Reading the interface of a minibinder for a plant YqgF/RNase H-like protein

The target is a YqgF/RNase H-like domain-containing protein from seed plants, and its sequence here may cover just one domain: MRFAKPIDLFQKLLESNKIAEQRLLGLDVGNRYVGLAISDPDNKIASPLSVLVRKKSNIVQMAMDIQTLVKEFSLIGLVVGYPLALQGTANPQAVQVKVFVEELHRTGQLDGLSYTYWDERFTSKSVEALLKPLDMHPVQFKTIVDKFAAVGILQGYLDHVHRNMKASEQESND

Its site is largely helical and hydrophobic, and faces a 70-residue minibinder that starts as: GEKELRERILGLVLFLFMLKQALKTGLLTPKQSEKLLKHDQKVGGPRAVAAPPAQKLIREIEEEIERQSQ

A model of the two together, with the target as the first chain:
């Protein structure tokens, strides 16, 4: 996998979409679960997709599951949620996200895929509080929370890059 | 102040969008979506709920709930 800045990933997507429809996957990386969201074919709207179970022993299986999604949805990149931290301090949640991405990269199964980090506006805890009025089984509830958080991450990214790319195109006069 | 209200509006709008997507994709039932819609309007407060982008999403969610109930 190769890191790209948010705008650079979207530019790569736009160039690739001249040939084939390609899409993005949003990730909410938790310690036990990874929530997934998928962009529509026009890369404007995020929708909830699924949740992967994360274990210390299953990073290779997780990389294989993501590679299956790469093939199914023609993914060009991952938009990985990155929790806000105080400037200049290590955030344990941010560290575990970086570790997860490094572990995926080391499998070698996601070569050619790009990724970027996006500022997580809604943490899983914040989404839990908003969804608390629902009376559901704890496992089902956590699954919904993780999908909601992933949608928030991906949609926030898509809104940002569309706004900034439109502004850039106006300045270039072409 | 006005800055805190803008942040509350942005948070509410993003959550309402996520609720709409969850309802449309079947992740939530119309009953669950209605319950969350009522709860989050109370939490957001009357000023944030009155914002035009929040009102638009609330109406779209209400229309989708009605559509799935027919």
């Amino acid at each position: 996998m190769r890191f790209a800045k948010p705008i650079d990933l979207f530019q790569k997507l736009l160039e690739s979409n001249k040939i084939a429809e390609q899409r993005l996957l949003g990730l909410d990386v938790g310690n036990r679960y990874v929530g997934l969201a998928i962009s529509d074919p026009d890369n404007k709207i995020a929708s909830p997709l699924s949740v992967l179970v994360r274990k210390k022993s299953n990073i290779v299986q997780m990389a294989m599951d993501i590679q299956t999604l790469v093939k199914e949805f023609s993914l060009i990149g991952l938009v990985v949620g990155y929790p806000l931290a105080l400037q200049g301090t290590a955030n344990p949640q941010a560290v575990q996200v970086k570790v997860f991405v490094e572990e995926l990269h080391r499998t070698g199964q996601l070569d050619g895929l790009s990724y970027t980090y996006w500022d997580e506006r809604f943490t899983s805890k914040s989404v839990e509080a908003l969804l608390k009025p629902l009376d559901m089984h704890p496992v089902q509830f956590k699954t919904i929370v993780d999908k909601f958080a992933a949608v928030g991450i991906l949609q926030g990214y898509l809104d940002h890059v569309h706004r900034n790319m439109k502004a850039s195109e106006q300045e270039s006069n072409d | 102040g006005e800055k805190e209200l803008r942040e509350r509006i942005l948070g509410l709008v993003l959550f309402l969008f996520m609720l709409k997507q969850a309802l449309k994709t079947g992740l939530l039932t119309p009953k669950q979506s209605e319950k969350l819609l009522k709860h989050d309007q109370k939490v957001g407060g009357p000023r944030a709920v009155a914002a035009p982008p929040a009102q638009k999403l609330i109406r779209e969610i209400e229309e989708e709930i009605e559509r799935q109930s027919q």

On the target, Phe122, Ile144, Phe148, Val151 and Gly152 form a nonpolar surface that extends to Leu130, Leu131, Pro133 and Leu134. The site also includes the stretch from Ile45 to Pro48 and the polar Arg121, Lys147, Gln155 and Asp159. The binder meets it with two helices and the loop between them.

Every structure and outcome here comes from computational prediction, with nothing measured in an assay. Each candidate is made from, and compared with, the best design so far, called the template.

1. What happens when Gly44Phe puts an aromatic ring on the binder's second helix? The modelled interface improves. Glycine has no lasting contact with the target, whereas phenylalanine rests against target Phe122 and Leu130, and binder Asp40 now reaches Leu130 too. The ring probably covers nonpolar surface that was left open. This candidate becomes the template.

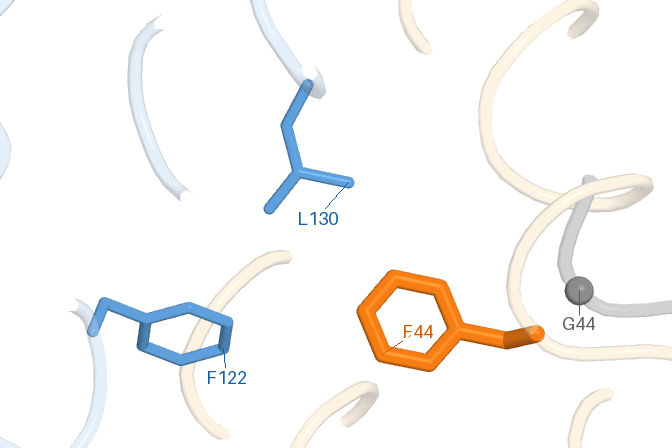
Gly44Phe beside target Phe122 and Leu130, with the old residue gray, the new one orange and the target's residues blue. Throughout, dashed lines are the polar contacts of just the one model drawn; the text follows the consensus of the predictions, so the two can differ.

2. How does Leu36Met, on the same helix, fare? It ranks far worse, and the template stands. Leucine fits against target Leu131, Pro133 and Leu134, but with methionine the binder cannot be placed reliably. A branched side chain may suit this patch better than a longer, flexible one.

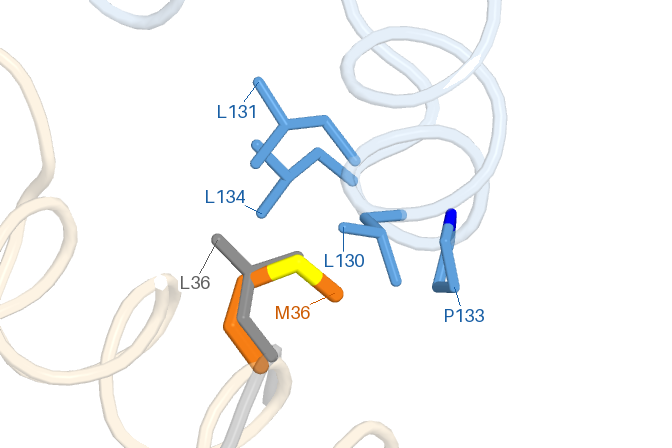
Leu36Met with target Leu130, Leu131, Pro133 and Leu134.

3. What about Leu19Met in the first helix together with Asp40Pro in the second? The modelled interface deteriorates, so neither is kept. Residue 19 only grazes target Phe148 in either form, while proline gives up the aspartate's contact with target Leu130. Proline may also strain the helix, though the pair does not separate the two effects.

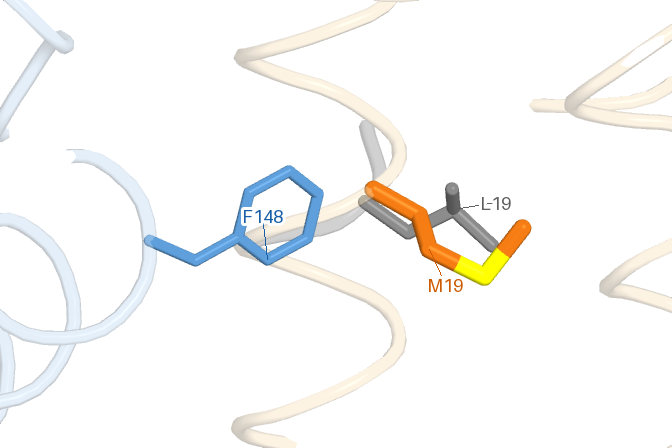
Leu19Met next to target Phe148.

4. Turning to the binder's loop, what does Leu27Phe do? The candidate ranks far worse and is dropped. Leucine sits among target Pro48, Ile144, Lys147 and Phe148, and phenylalanine yields no trustworthy arrangement of the complex. The space may be too confined for a rigid ring.

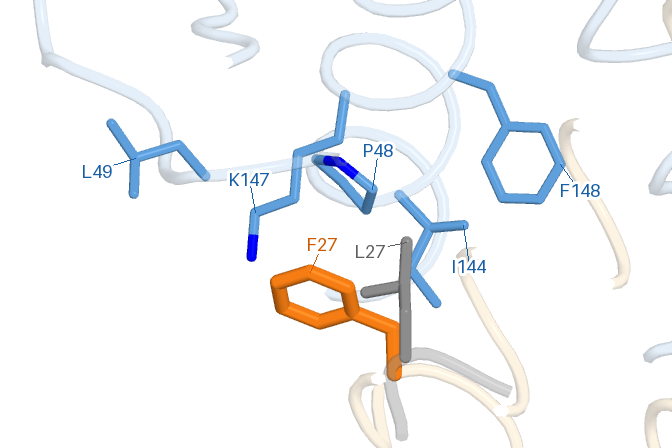
Leu27Phe among target Pro48, Leu49, Ile144, Lys147 and Phe148.

5. Where does Met18Leu combined with Leu27Ile land? Far worse than the template, which stays. From the first helix, Met18 spans target Phe122, Phe148, Val151 and Gly152, while Leu27 holds the loop against the site. With both replaced, the binder's position is uncertain. Shape seems to matter beyond hydrophobicity, but either mutation could be responsible.

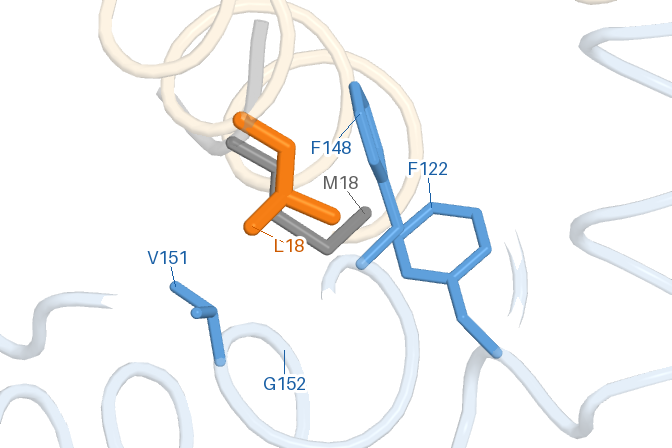
Met18Leu with target Phe122, Phe148, Val151 and Gly152.

6. What follows when Phe17Lys trades a ring for a positive charge on the first helix? The modelled interface improves greatly. Phenylalanine lies against target Ile45 and Gln155. Lysine leaves Ile45, keeps Gln155 and forms a salt bridge with target Asp159, while binder Leu14 loses touch with target Gly152. The charge pair is the likely benefit at this polar part of the site, and Lys17 joins the template.

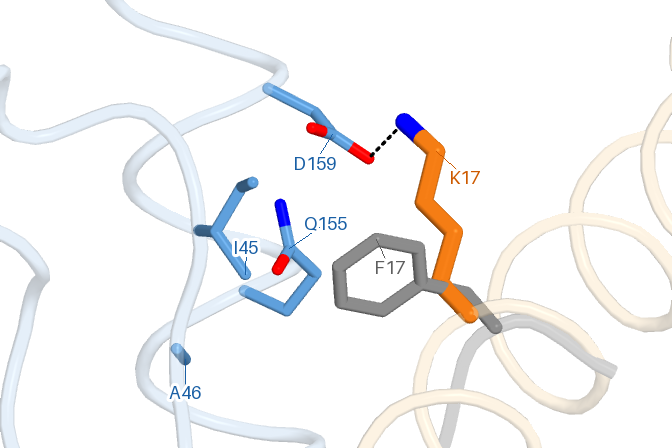
Phe17Lys with target Ile45, Ala46, Gln155 and Asp159.

7. Does His39Thr, on the second helix, move the ranking? It stays about level, and the template keeps histidine. Both side chains lean on target Pro133, which suggests that this contact does not need the histidine ring.

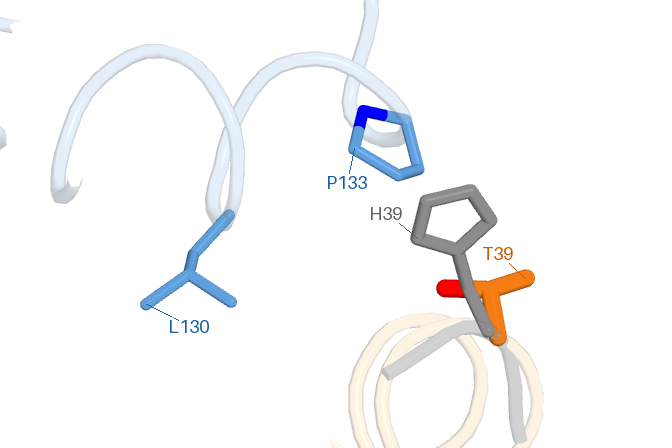
His39Thr near target Leu130 and Pro133.

8. What comes of pairing Leu10Asp in the first helix with Leu28Phe in the loop? The candidate ranks better, and both mutations are carried forward. Leu28 touches target Ile144 and Phe148, and phenylalanine keeps these while reaching target Leu131 and Leu134. Residue 10 only brushes target Arg121 before and after, and binder Glu7 loses its salt bridge to that arginine. The ring's wider coverage is a plausible cause, but neither mutation is tested alone.

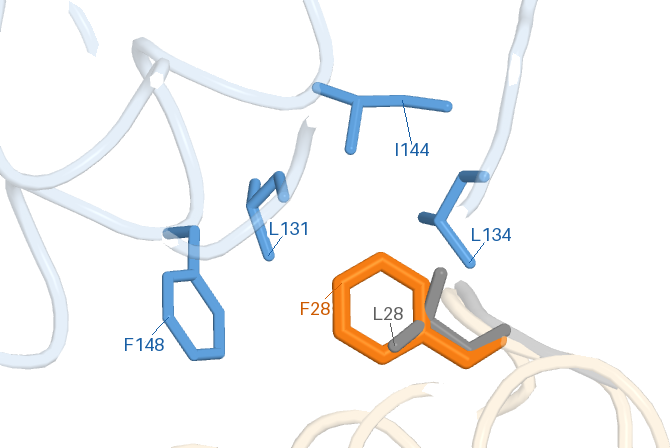
Leu28Phe with target Leu131, Leu134, Ile144 and Phe148.

9. And if Gln21Met makes a polar position on the first helix nonpolar? The modelled interface deteriorates sharply, so glutamine stays. It touches target Ile45 and hydrogen-bonds to target Ser47. Methionine meets target Ser47, Pro48 and Val151 without that bond. Binder Thr25 and Leu27 also come away from Pro48, and Leu27 from target Lys147, so the hydrogen bond may help seat the neighbouring loop.

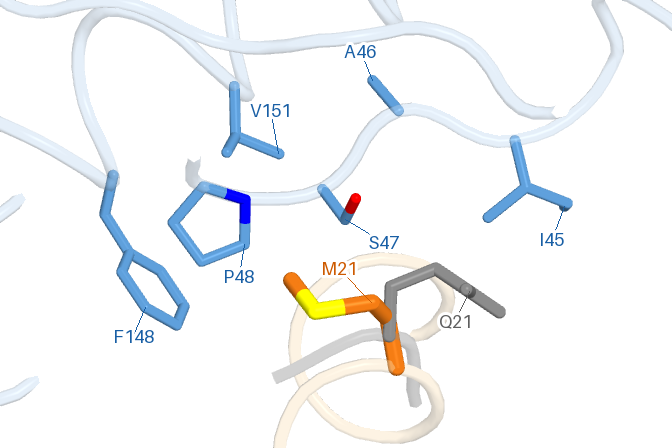
Gln21Met with target Ile45, Ser47, Pro48 and Val151.

10. How about the opposite kind of exchange on that helix, Leu14Gln? It ranks far worse and is set aside. Leucine lies against target Arg121, Phe122 and Gln155. Glutamine keeps Arg121 and Phe122 and hydrogen-bonds to the backbone of target Gly152, but leaves Gln155, and binder Glu7 loses a backbone hydrogen bond with Arg121. The new bond apparently does not repay the cost of burying a polar group.

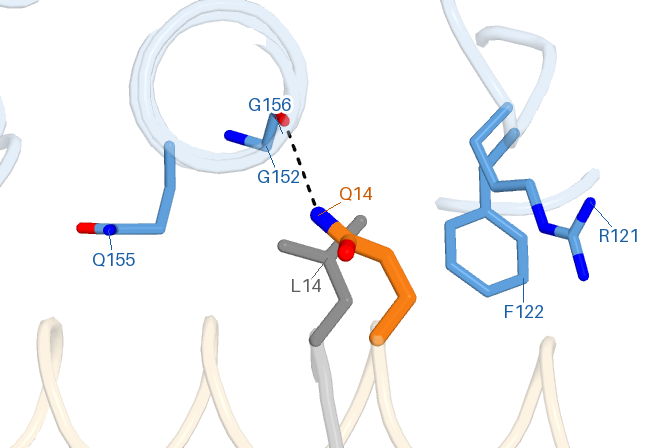
Leu14Gln with target Arg121, Phe122, Gly152 and Gln155.

11. What is the effect of Leu36Ala? A large deterioration of the modelled interface, leaving the template as it is. Where leucine covers target Leu131, Pro133 and Leu134, alanine scarcely reaches Leu134. The binder shifts, and its Glu7 loses the backbone hydrogen bond with target Arg121. Bulk here probably helps orient the whole binder.

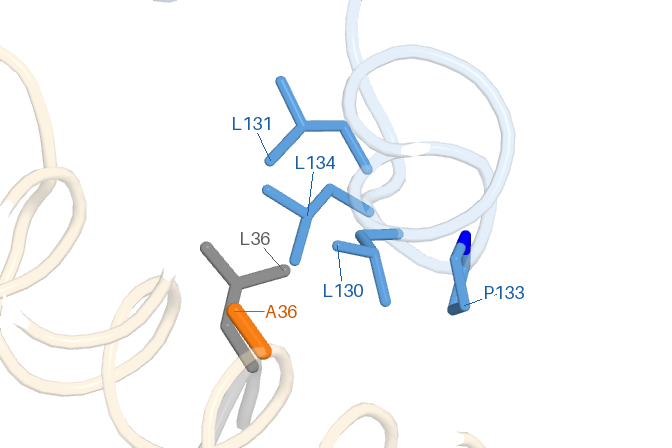
Leu36Ala with target Leu130, Leu131, Pro133 and Leu134.

12. How do Asp40Ala and Val43Lys act together on the second helix? The ranking is essentially unchanged, and neither is adopted. Alanine loses the aspartate's contact with target Leu130, while lysine settles against that leucine, which valine only skims. Binder His39 also gains Leu130 and a hydrogen bond to the backbone of target Ala129. Gains and losses may cancel.

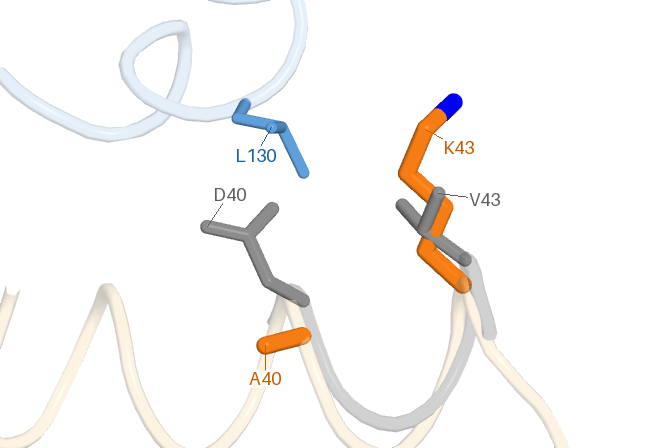
Val43Lys and Asp40Ala around target Leu130.

13. What does Leu36Ile bring? The modelled interface holds about steady, and leucine remains. Isoleucine retains target Leu131 and Leu134 but not Pro133. Set beside methionine and alanine, this suggests that the position needs a branched hydrophobic side chain of about leucine's size.

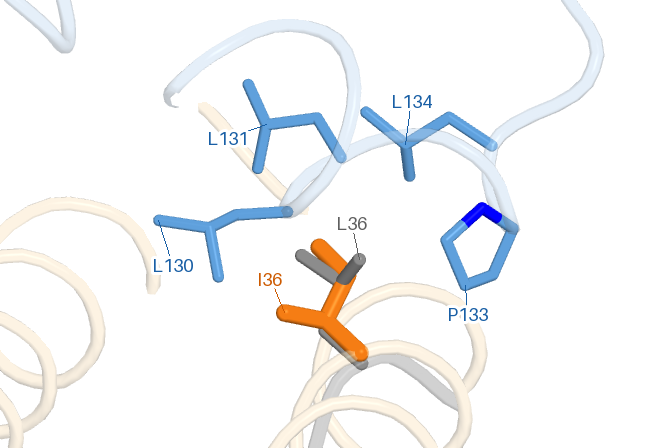
Leu36Ile with target Leu130, Leu131, Pro133 and Leu134.

14. Back on the first helix, how does Phe15Ile compare? It ranks far worse and is not kept. Both residues contact target Phe122, Leu130 and Phe148, so their partners alone do not explain it. Nearby, binder Asp40 and Phe44 lose Leu130 as binder His39 gains it. The ring may fill the space more completely and support the second helix.

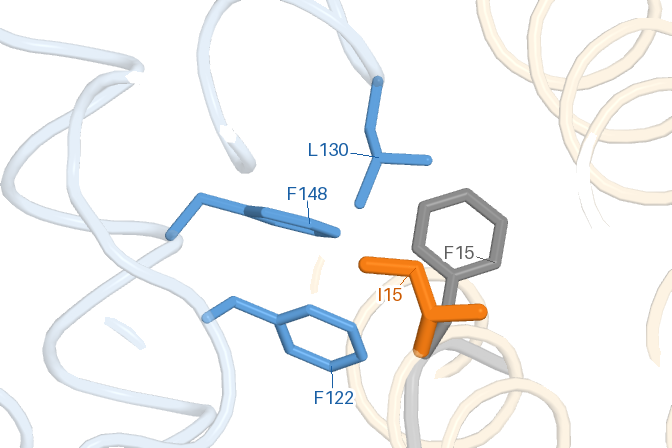
Phe15Ile with target Phe122, Leu130 and Phe148.

15. Which way does Leu19Val go? The modelled interface deteriorates, and the template is unchanged. Valine makes fuller contact with target Phe148 than leucine does, yet binder Leu36 loses target Pro133 and binder Asp40 loses target Leu130. Leu19 may therefore matter mainly by positioning the second helix.

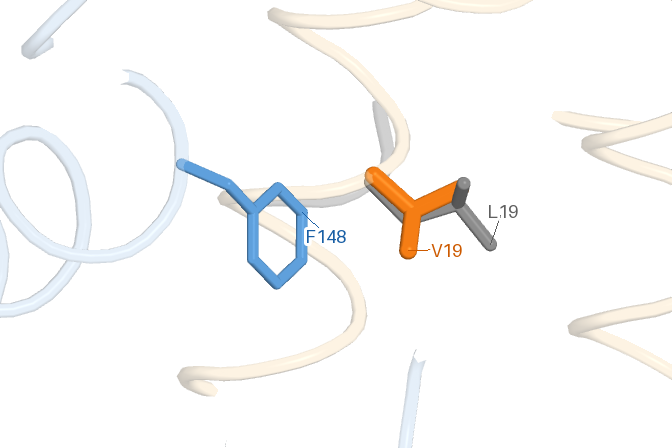
Leu19Val next to target Phe148.

16. What if Asp10Glu lengthens the acidic side chain? The candidate ranks about the same, so aspartate stays. Glutamate forms a salt bridge with target Arg121, which aspartate hardly reaches. Perhaps water competes for these charges, leaving little net gain.

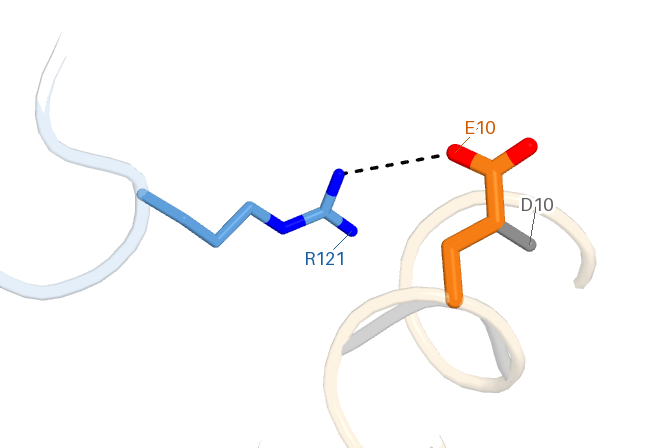
Asp10Glu next to target Arg121.

17. What results when Phe15Ile is accompanied by Ala22Ile? This candidate ranks far worse and is discarded. In the template, both first-helix positions touch target Phe148, but the mutated binder has no dependable placement. Phe15Ile is already costly alone, so the share due to Ala22Ile is unknown.

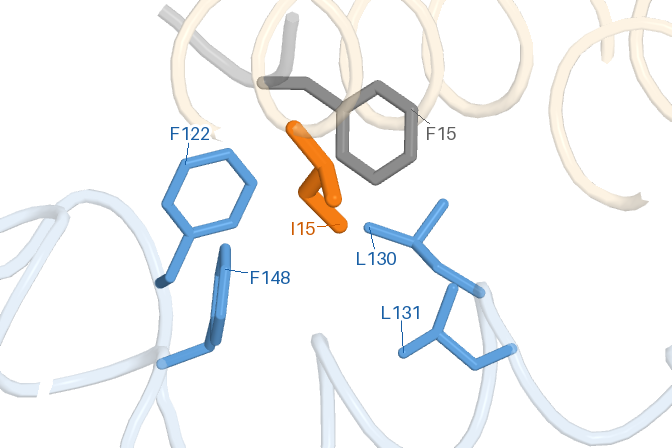
Phe15Ile with target Phe122, Leu130, Leu131 and Phe148.

18. How does Ala22Tyr do on its own? The modelled interface deteriorates greatly, and alanine is retained. Tyrosine keeps alanine's contact with target Phe148 and adds a hydrogen bond to the backbone of target Lys147, but binder Leu27 loses target Ile144 and Lys147. The large ring probably crowds the loop away.

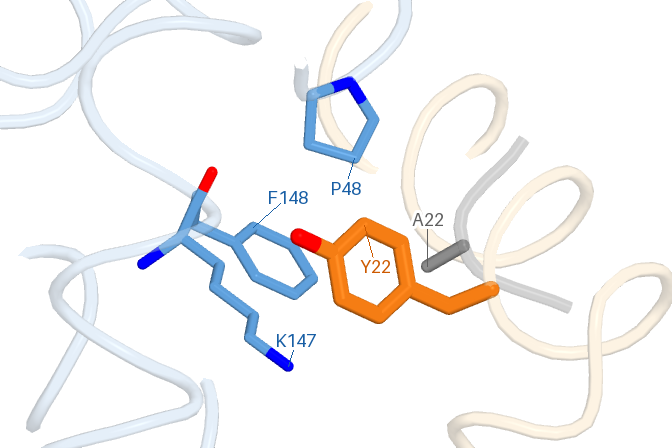
Ala22Tyr with target Pro48, Lys147 and Phe148.

The best design overall is candidate 8, which carries Leu10Asp, Phe17Lys, Leu28Phe and Gly44Phe. It ranks far better than the start, and its interface is predicted with confidence. Its sequence is: GEKELRERIDGLVLFLKMLKQALKTGLFTPKQSEKLLKHDQKVFGPRAVAAPPAQKLIREIEEEIERQSQ

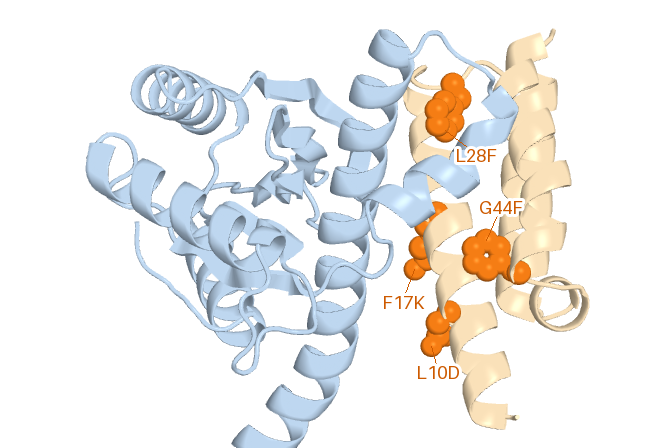
The whole final complex, with the target pale blue, the binder pale orange and the side chains that differ from the start as orange spheres.

What, then, does this target want from a binder? The predictions favor a closely fitted hydrophobic core around target Phe122 and Phe148, supplied by binder Leu14, Phe15 and Met18, with a small residue at 22 and leucine at 19. In the loop they favor Leu27 against target Pro48 and Ile144, and probably an aromatic residue at 28. On the second helix they favor leucine or isoleucine at 36, facing target Leu131 and Leu134, and phenylalanine at 44, over target Phe122 and Leu130.

The favored polar partners are binder Lys17 for target Asp159 and binder Gln21 for target Ser47. Binder positions 10, 39, 40 and 43 appear more tolerant, although proline at 40 is suspect. The predictions argue against large rings at 22 or 27, shrinking or unbranching residue 36, removing the ring at 15, and making 14 polar or 21 nonpolar. An added hydrogen bond or salt bridge does not by itself promise stronger predicted binding, especially when the surrounding packing is disturbed.